A nanobody against a tetratricopeptide repeat protein

A helical surface that mixes nonpolar side chains with charged ones poses a problem of exchange: whatever covers it must displace water and offer each group something in return. The site considered here is such a surface, on a tetratricopeptide repeat protein from Nonomuraea wenchangensis, and the binder is a 118-residue nanobody.

Target sequence: MRAYREALRRCPDDRAALSLLGLQLIETGRAAEAVSLLVKVAGGRSRDADLLLVLGTAQLATEPERGRRTLARFLAVAPAGHPAVPRIRDLLLHPVPRYRLNVGT

Starting nanobody: QVQLQESGGGLVQAGGSLRLSCAGSGRISDSYIMAWFRQAPGKEREFVSSIFVGSGSTVYRDSVKGRFTIARDNAANAVYLQMNSLKPEDTAVYYCAAIYFLSRDNYWGQGTQVTVSS

The predicted pose of the binder on its target:
Amino acid sequence: MRAYREALRRCPDDRAALSLLGLQLIETGRAAEAVSLLVKVAGGRSRDADLLLVLGTAQLATEPERGRRTLARFLAVAPAGHPAVPRIRDLLLHPVPRYRLNVGT
Amino acid sequence: QVQLQESGGGLVQAGGSLRLSCAGSGRISDSYIMAWFRQAPGKEREFVSSIFVGSGSTVYRDSVKGRFTIARDNAANAVYLQMNSLKPEDTAVYYCAAIYFLSRDNYWGQGTQVTVSS
């Protein structure tokens, strides 16, 4: 937990470090904390694909319809060949129960 | 499916440099993150550096920032860790990892020993 916070101490605006920390929070079952961390930086106008990806994934666990909207924004800005695009497209094509995600289990 | 092999480790004097390589048998360009970890004897494995495959963005452990550089070479299907200004506390086995998005399957190499003598 604290290991990734040391990476962020000197550069709180480091978007790559925030995305990595958010992903680790999701993988350890702390999706709500990942949302709190990332929404401050990836607000409604963000075009950073990795921030949107991690934020949207965390939101799927907490607020599914908002998460789907965030992931649609990810697909709109993701560079060609981004490795997560196929999985996110597939995820958005299928209904996702509000309380169940196949994310970081 | 992905097999990773590290190389480039060895013995070096403090202040010296080494370049580690991590080659993949499968397409590492499909991974979300390529990363380096290290483990010293009697210690837990710790994060060193990562690169987001899609964006090219990098993250470094604080203690190596400014000394280590991670880079990816898609044509060679490889990732590298350039280590400069090496210190004895950098002595460890270094592991390469491929991390896939929303997957439990993380792939690790067997490790390469780096020893920094004072």

All structures and binding effects here are predicted rather than measured, and may be mistaken. Numbering is sequential along each chain. Each mutant is made from and compared with the baseline, the best design up to that point.

1. Combining p.Gly54Ala in CDR2 with p.Phe101Tyr in CDR3 is predicted to impair binding severely. In the baseline, Gly54 grazes target Pro79, His82 and Pro83, while Phe101 lies against target Leu23, Leu53, Thr57 and Ala84. The mutant cannot be placed reliably on the target. A hydroxyl may suit the mostly nonpolar surroundings of Phe101 poorly, but this pair does not separate the two substitutions.

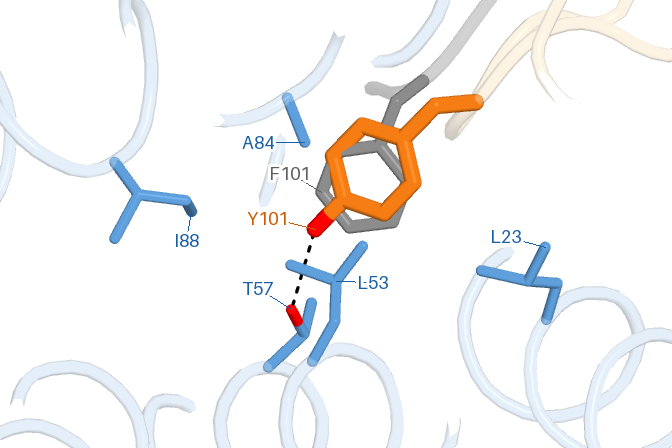
The p.Phe101Tyr substitution beside target Leu23, Leu53, Thr57 and Ala84, with the old side chain gray, the new one orange and target residues blue. These views use one predicted model apiece and draw its polar contacts as dashes; the text follows the consensus of the predictions, so the two can differ.

2. With p.Tyr32Phe in CDR1 and p.Gly54Ala, predicted binding is stronger. The ring at binder position 32 gives up its hydrogen bond to target Asp50 but rests against that residue, keeping its contacts with Leu23, Leu53 and His82. Binder Ala54 settles against target His82, which glycine only brushed. Either substitution could supply the gain, and both enter the baseline.

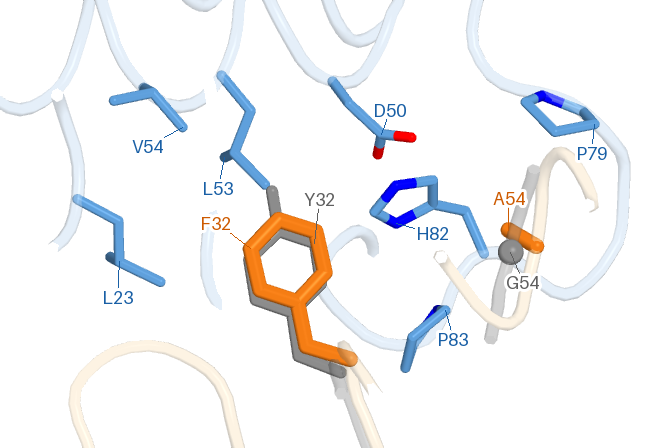
The p.Tyr32Phe and p.Gly54Ala substitutions near target Leu23, Asp50, Leu53 and His82.

3. The CDR2 mutant carrying p.Phe52Tyr and p.Ser57Ala is expected to be a much weaker binder. Baseline Phe52 covers target Ala16, Ser19, Leu20 and Asp50, whereas Ser57 just reaches Ala16. The more extensively engaged ring is the likelier cause, though no dependable complex emerges to show it.

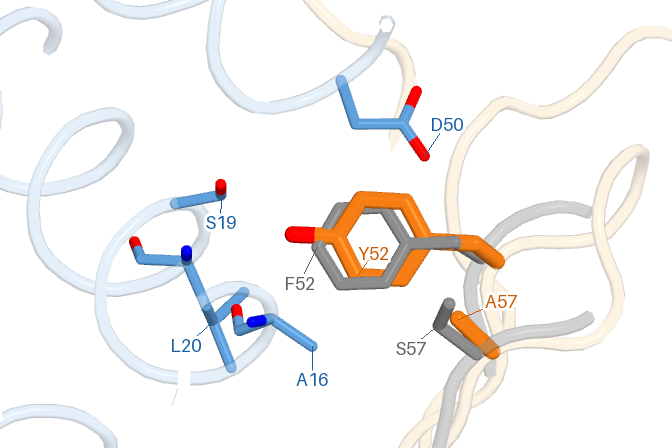
The p.Phe52Tyr and p.Ser57Ala mutant overlaid on the baseline pose, by target Ala16, Ser19, Leu20 and Asp50.

4. On its own, p.Phe101Tyr is computed to be strongly unfavorable. Phenylalanine fits against target Leu23, Leu53, Thr57 and Ala84, but tyrosine leaves the binding mode uncertain. Its hydroxyl probably crowds the patch or sheds water without finding a partner, which could also account for the first mutant.

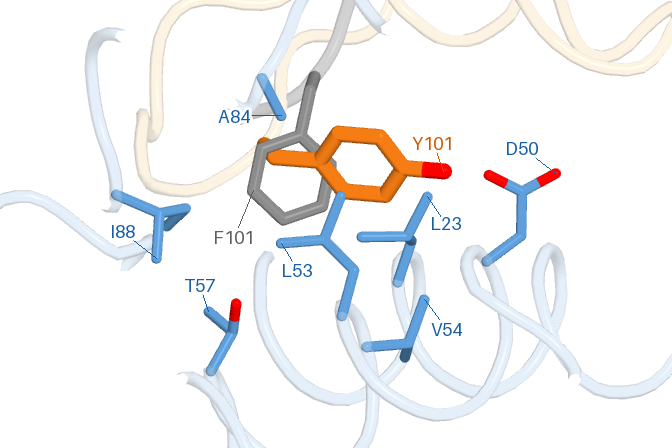
The p.Phe101Tyr substitution among target Leu23, Leu53, Thr57, Ala84 and Ile88.

5. Predicted binding is far weaker with p.Phe32Arg. The baseline ring contacts target Leu23, Asp50, Leu53 and His82. Arginine could in principle pair with the aspartate, yet no credible bound arrangement results, suggesting that the neighboring leucines tolerate a charge poorly.

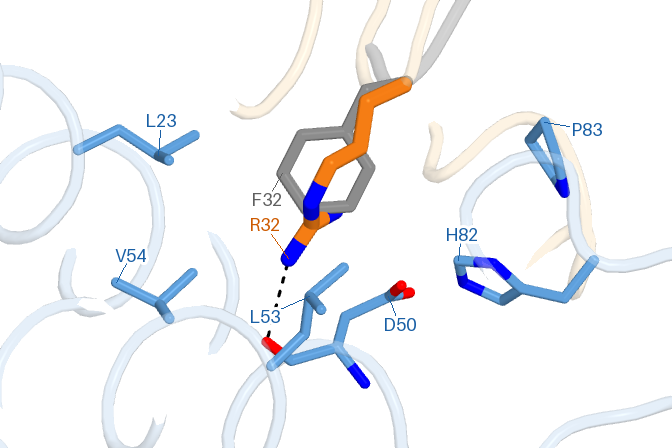
The p.Phe32Arg substitution facing target Leu23, Asp50, Leu53 and His82.

6. The CDR2 substitution p.Ser55Gly is predicted to impair binding greatly. Serine donates a hydrogen bond to target Asp50; glycine holds no lasting contact, and the nanobody shifts on the target. The hydroxyl appears to anchor the loop, although added backbone freedom may also matter.

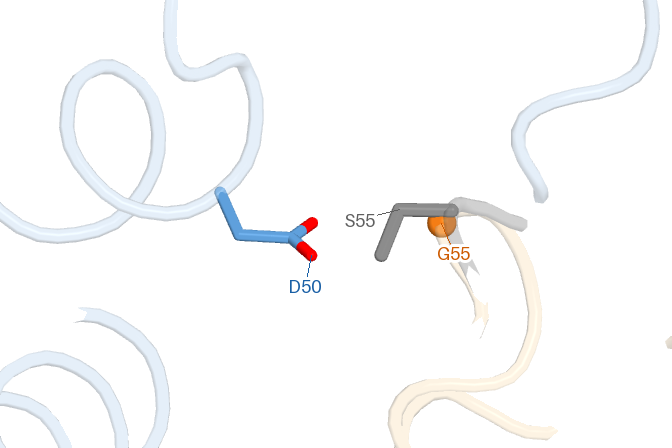
The p.Ser55Gly substitution next to target Asp50.

7. In CDR1, p.Ile33Leu is computed to be unfavorable. Isoleucine skims target Leu20 and Leu23, while leucine leans more fully on Leu20 alone. These contacts do not readily explain the loss.

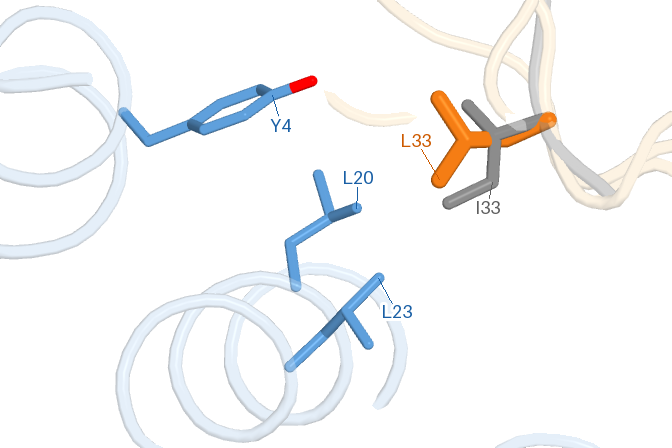
The p.Ile33Leu substitution with target Tyr4, Leu20 and Leu23.

8. With p.Ser57Gly, predicted binding is essentially unchanged. Both residues make only glancing contact with target Ala16, so this hydroxyl seems to contribute little. The baseline keeps serine.

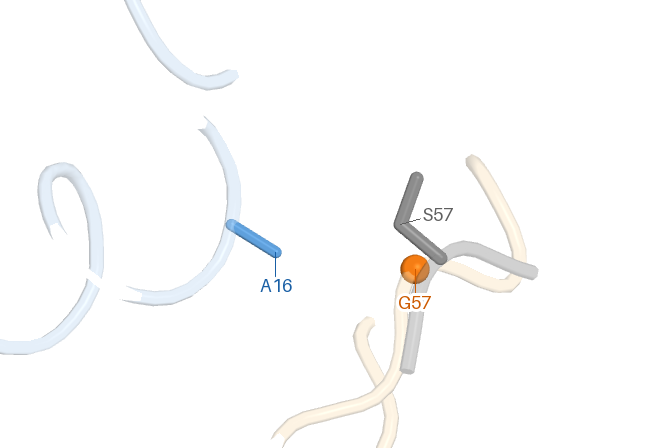
The p.Ser57Gly substitution beside target Ala16.

9. Together, p.Ser55Thr and the CDR3 substitution p.Tyr100Ile are predicted to improve binding. Threonine preserves the hydrogen bond to target Asp50 and adds close contact with Asp50 and Pro79. Neither residue at binder position 100 engages the target consistently. Threonine's extra methyl group is thus a plausible but unisolated cause, and both substitutions are carried forward.

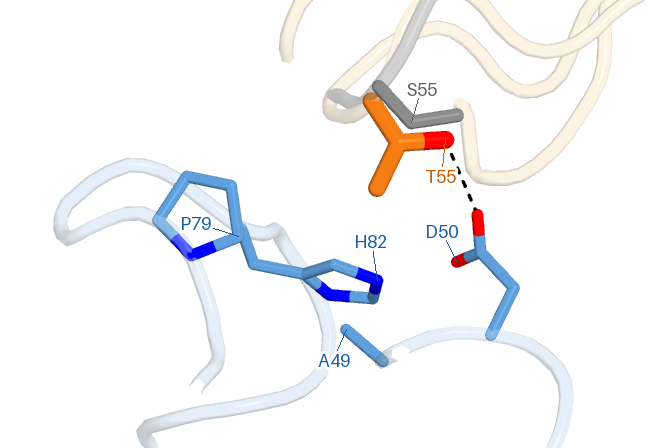
The p.Ser55Thr substitution near target Ala49, Asp50, Pro79 and His82.

10. A mutant with p.Ser29Val in CDR1 and p.Arg104Met in CDR3 is expected to be a far weaker binder. In the baseline, Ser29 lightly meets target Gly81 and Pro83, and Arg104 brushes target Gly104. The mutant has no trustworthy placement. Both substitutions make the rim less polar, but such slight contacts leave the size of the effect unexplained.

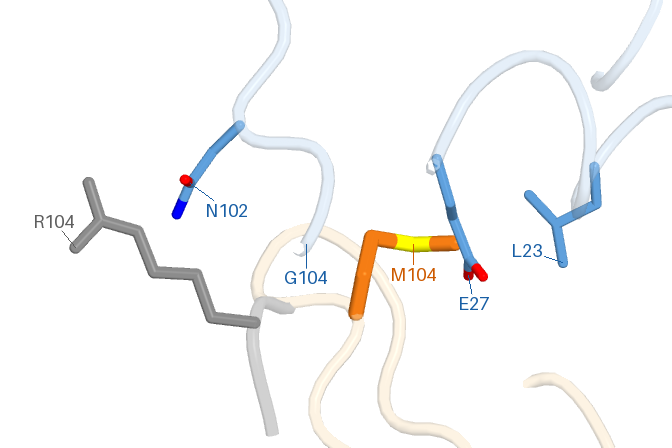
The p.Arg104Met substitution overlaid on the baseline pose, near target Leu23, Glu27, Asn102 and Gly104.

11. The double reversion p.Phe32Tyr and p.Ala54Gly is computed to be unfavorable. Tyrosine regains its hydrogen bond to target Asp50 but lacks the contact that phenylalanine now makes with target Val54, and glycine loosens the fit against target His82. The restored bond apparently does not repay the lost packing.

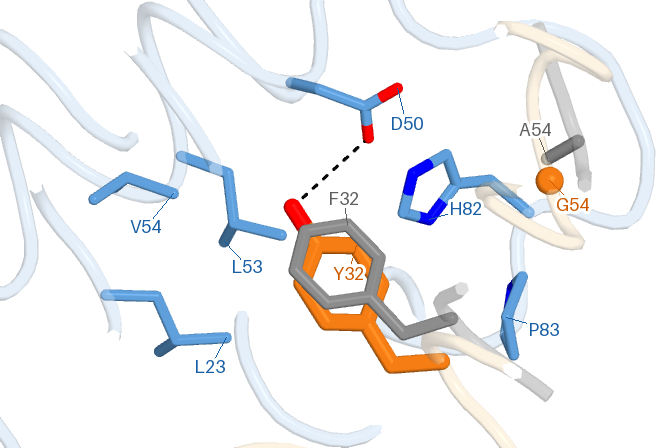
The p.Phe32Tyr and p.Ala54Gly substitutions by target Asp50, Leu53, Val54 and His82.

12. The CDR2 mutant p.Ser50Ala is expected to be a stronger binder. Serine and alanine alike only graze target Leu20, so the contacts offer no explanation; removing a hydroxyl near a nonpolar surface may make burial cheaper. Alanine joins the baseline.

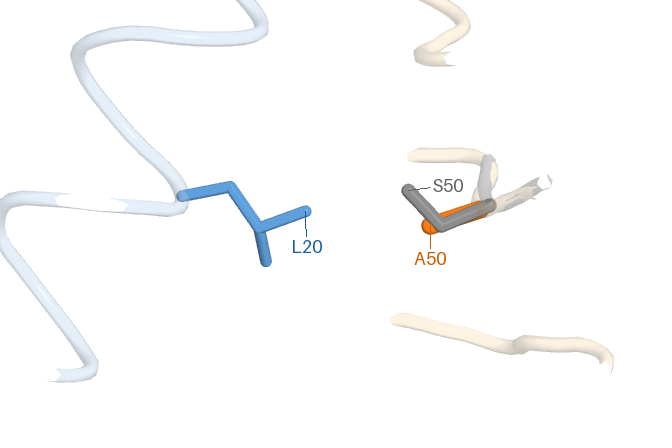
The p.Ser50Ala substitution beside target Leu20.

13. When p.Phe52Leu accompanies p.Ser103Thr in CDR3, predicted binding is much weaker. Leucine retains target Ala16, Leu20 and Asp50 but loses Ser19, while binder position 103 has no persistent contact in either form. In the binder framework, Phe37 parts from target Tyr4 and Phe47 from target Leu20, although Asp62 gains a salt bridge to target Arg10. The ring at position 52 may help seat the wider interface, but a contribution from p.Ser103Thr cannot be excluded.

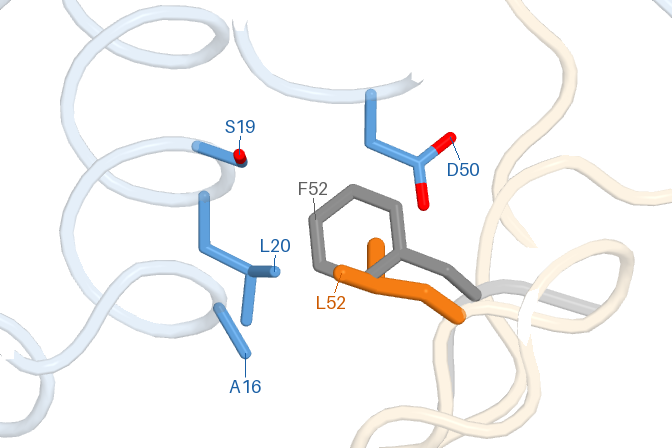
The p.Phe52Leu substitution against target Ala16, Ser19, Leu20 and Asp50.

14. Taken alone, p.Phe32Tyr is predicted to impair binding. The ring stays on target Leu23, Leu53 and His82 but loses Asp50 and Val54, and here forms no hydrogen bond. This isolates a preference for phenylalanine, perhaps because the hydroxyl keeps the ring from seating as closely.

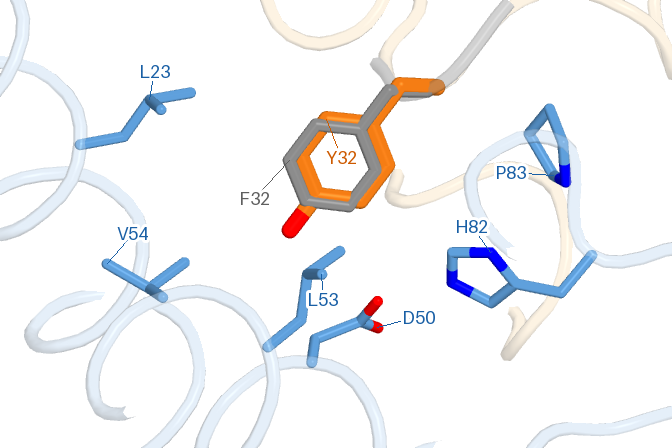
The p.Phe32Tyr substitution among target Leu23, Asp50, Leu53, Val54 and His82.

15. The CDR2 substitution p.Val59Leu is computed to be unfavorable. Valine nestles among target Leu8, Ala16, Ala17 and Leu20, whereas leucine keeps only the alanines. Binder Phe47 also loses target Leu20, as though the longer side chain props the surfaces apart.

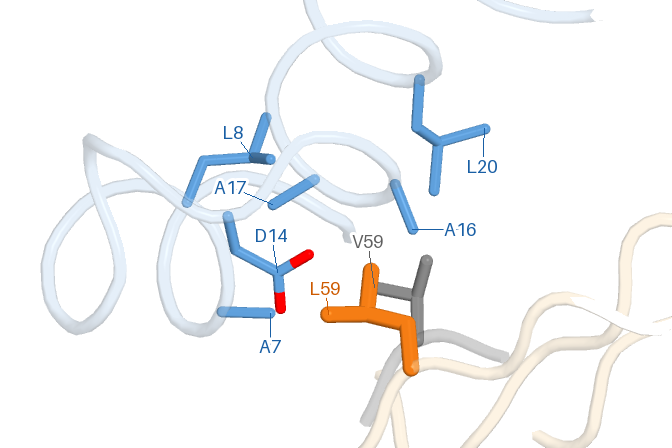
The p.Val59Leu substitution near target Leu8, Ala16, Ala17 and Leu20.

16. Predicted binding is weaker with p.Asp30Leu in CDR1 and p.Arg104Leu. Binder position 30 remains at the edge of target Pro83, and position 104 trades faint contact with target Asn102 and Thr105 for faint contact with Asn102 and Val103. The leucines probably add nonpolar surface without burying much of it.

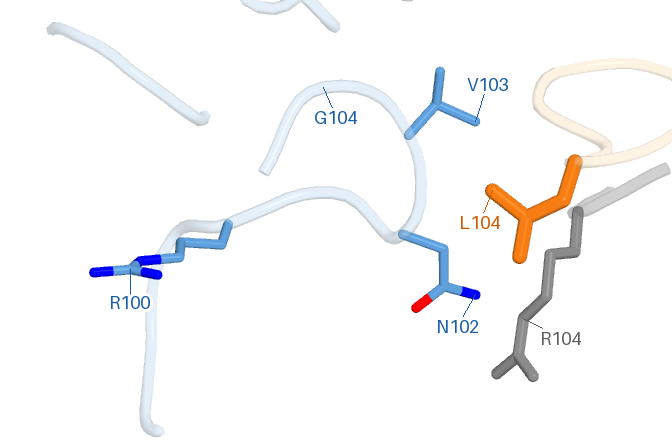
The p.Arg104Leu substitution alongside target Arg100, Asn102, Val103 and Gly104.

17. The adjacent substitutions p.Phe101Leu and p.Leu102Tyr are predicted to impair binding. Baseline Phe101 spans target Leu53, Thr57, Ala84 and Ile88, of which leucine keeps only Leu53. At binder position 102, tyrosine retains target Arg87, leaves target Leu101 and Val103, and reaches Ile88 and Thr57, hydrogen bonding to the latter. Binder Asp62 also gains a salt bridge to target Arg10. The new polar bonds seem insufficient to replace the lost nonpolar contacts.

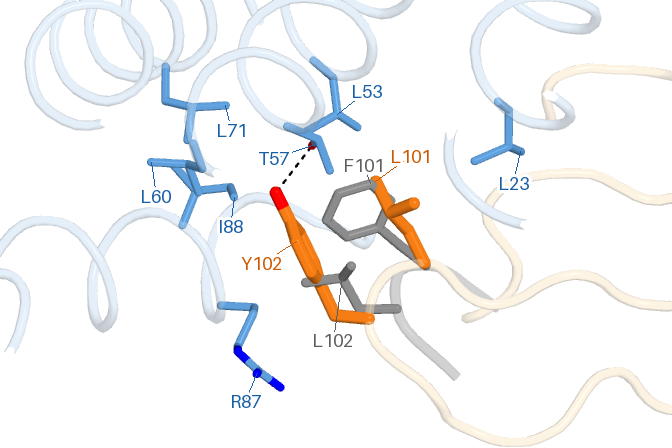
The p.Phe101Leu and p.Leu102Tyr substitutions by target Leu53, Thr57, Arg87 and Ile88.

18. The single mutant p.Phe52Tyr is expected to be a weaker binder. Tyrosine hydrogen bonds to the backbone of target Ala16 and Leu20, but gives up the ring's packing against Ser19 and Leu20, and binder Val59 loses target Leu20 as well. Accommodating the hydroxyl appears to disturb the surrounding fit.

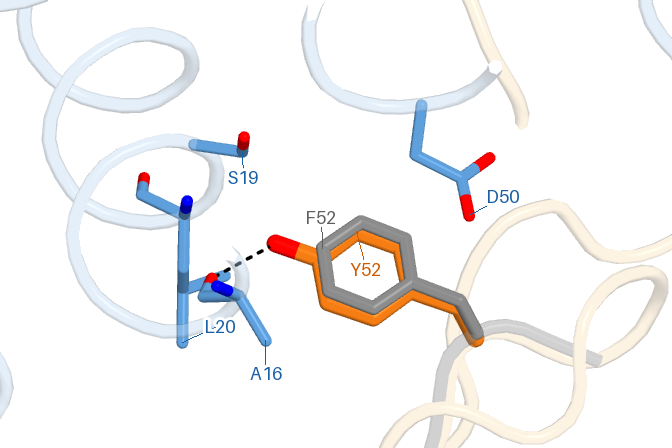
The p.Phe52Tyr substitution beside target Ala16, Ser19, Leu20 and Asp50.

The best design is mutant 12, which carries p.Tyr32Phe, p.Ser50Ala, p.Gly54Ala, p.Ser55Thr and p.Tyr100Ile. Its predicted binding is far stronger than that of the starting nanobody, and its interface is modelled with confidence.

Final nanobody: QVQLQESGGGLVQAGGSLRLSCAGSGRISDSFIMAWFRQAPGKEREFVSAIFVATGSTVYRDSVKGRFTIARDNAANAVYLQMNSLKPEDTAVYYCAAIIFLSRDNYWGQGTQVTVSS

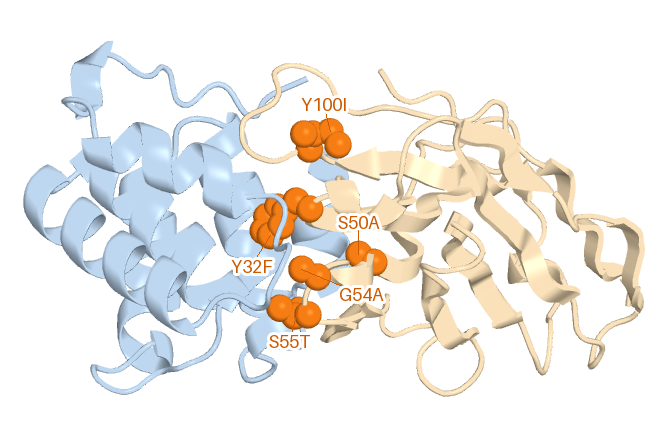
The final complex, with the target pale blue, the binder pale orange and the side chains that differ from the start as orange spheres.

The predictions favor a binder built around phenylalanines at positions 32, 52 and 101. Phe32 covers target Leu23, Asp50, Leu53, Val54 and His82; Phe52 covers target Ala16, Ser19, Leu20 and Asp50; and Phe101 covers target Leu53, Thr57, Ala84 and Ile88. Target Asp50 appears best served by a small hydroxyl side chain at binder position 55, threonine in the best design. Compact nonpolar binder residues fill in around these: Val59, Ala50 and Ala54, the last never tested alone. Binder Leu102 and framework Phe37 and Phe47 extend the contact surface.

The same predictions argue against tyrosine at any of the three central rings, arginine at binder position 32, glycine at 55 and leucine at 33 or 59. On the evidence of paired substitutions only, they also disfavor leucine at 52 or 101 and nonpolar replacements at rim positions 29, 30 and 104. In the modelled complexes, an added hydrogen bond or salt bridge does not make up for a loss of close nonpolar fit.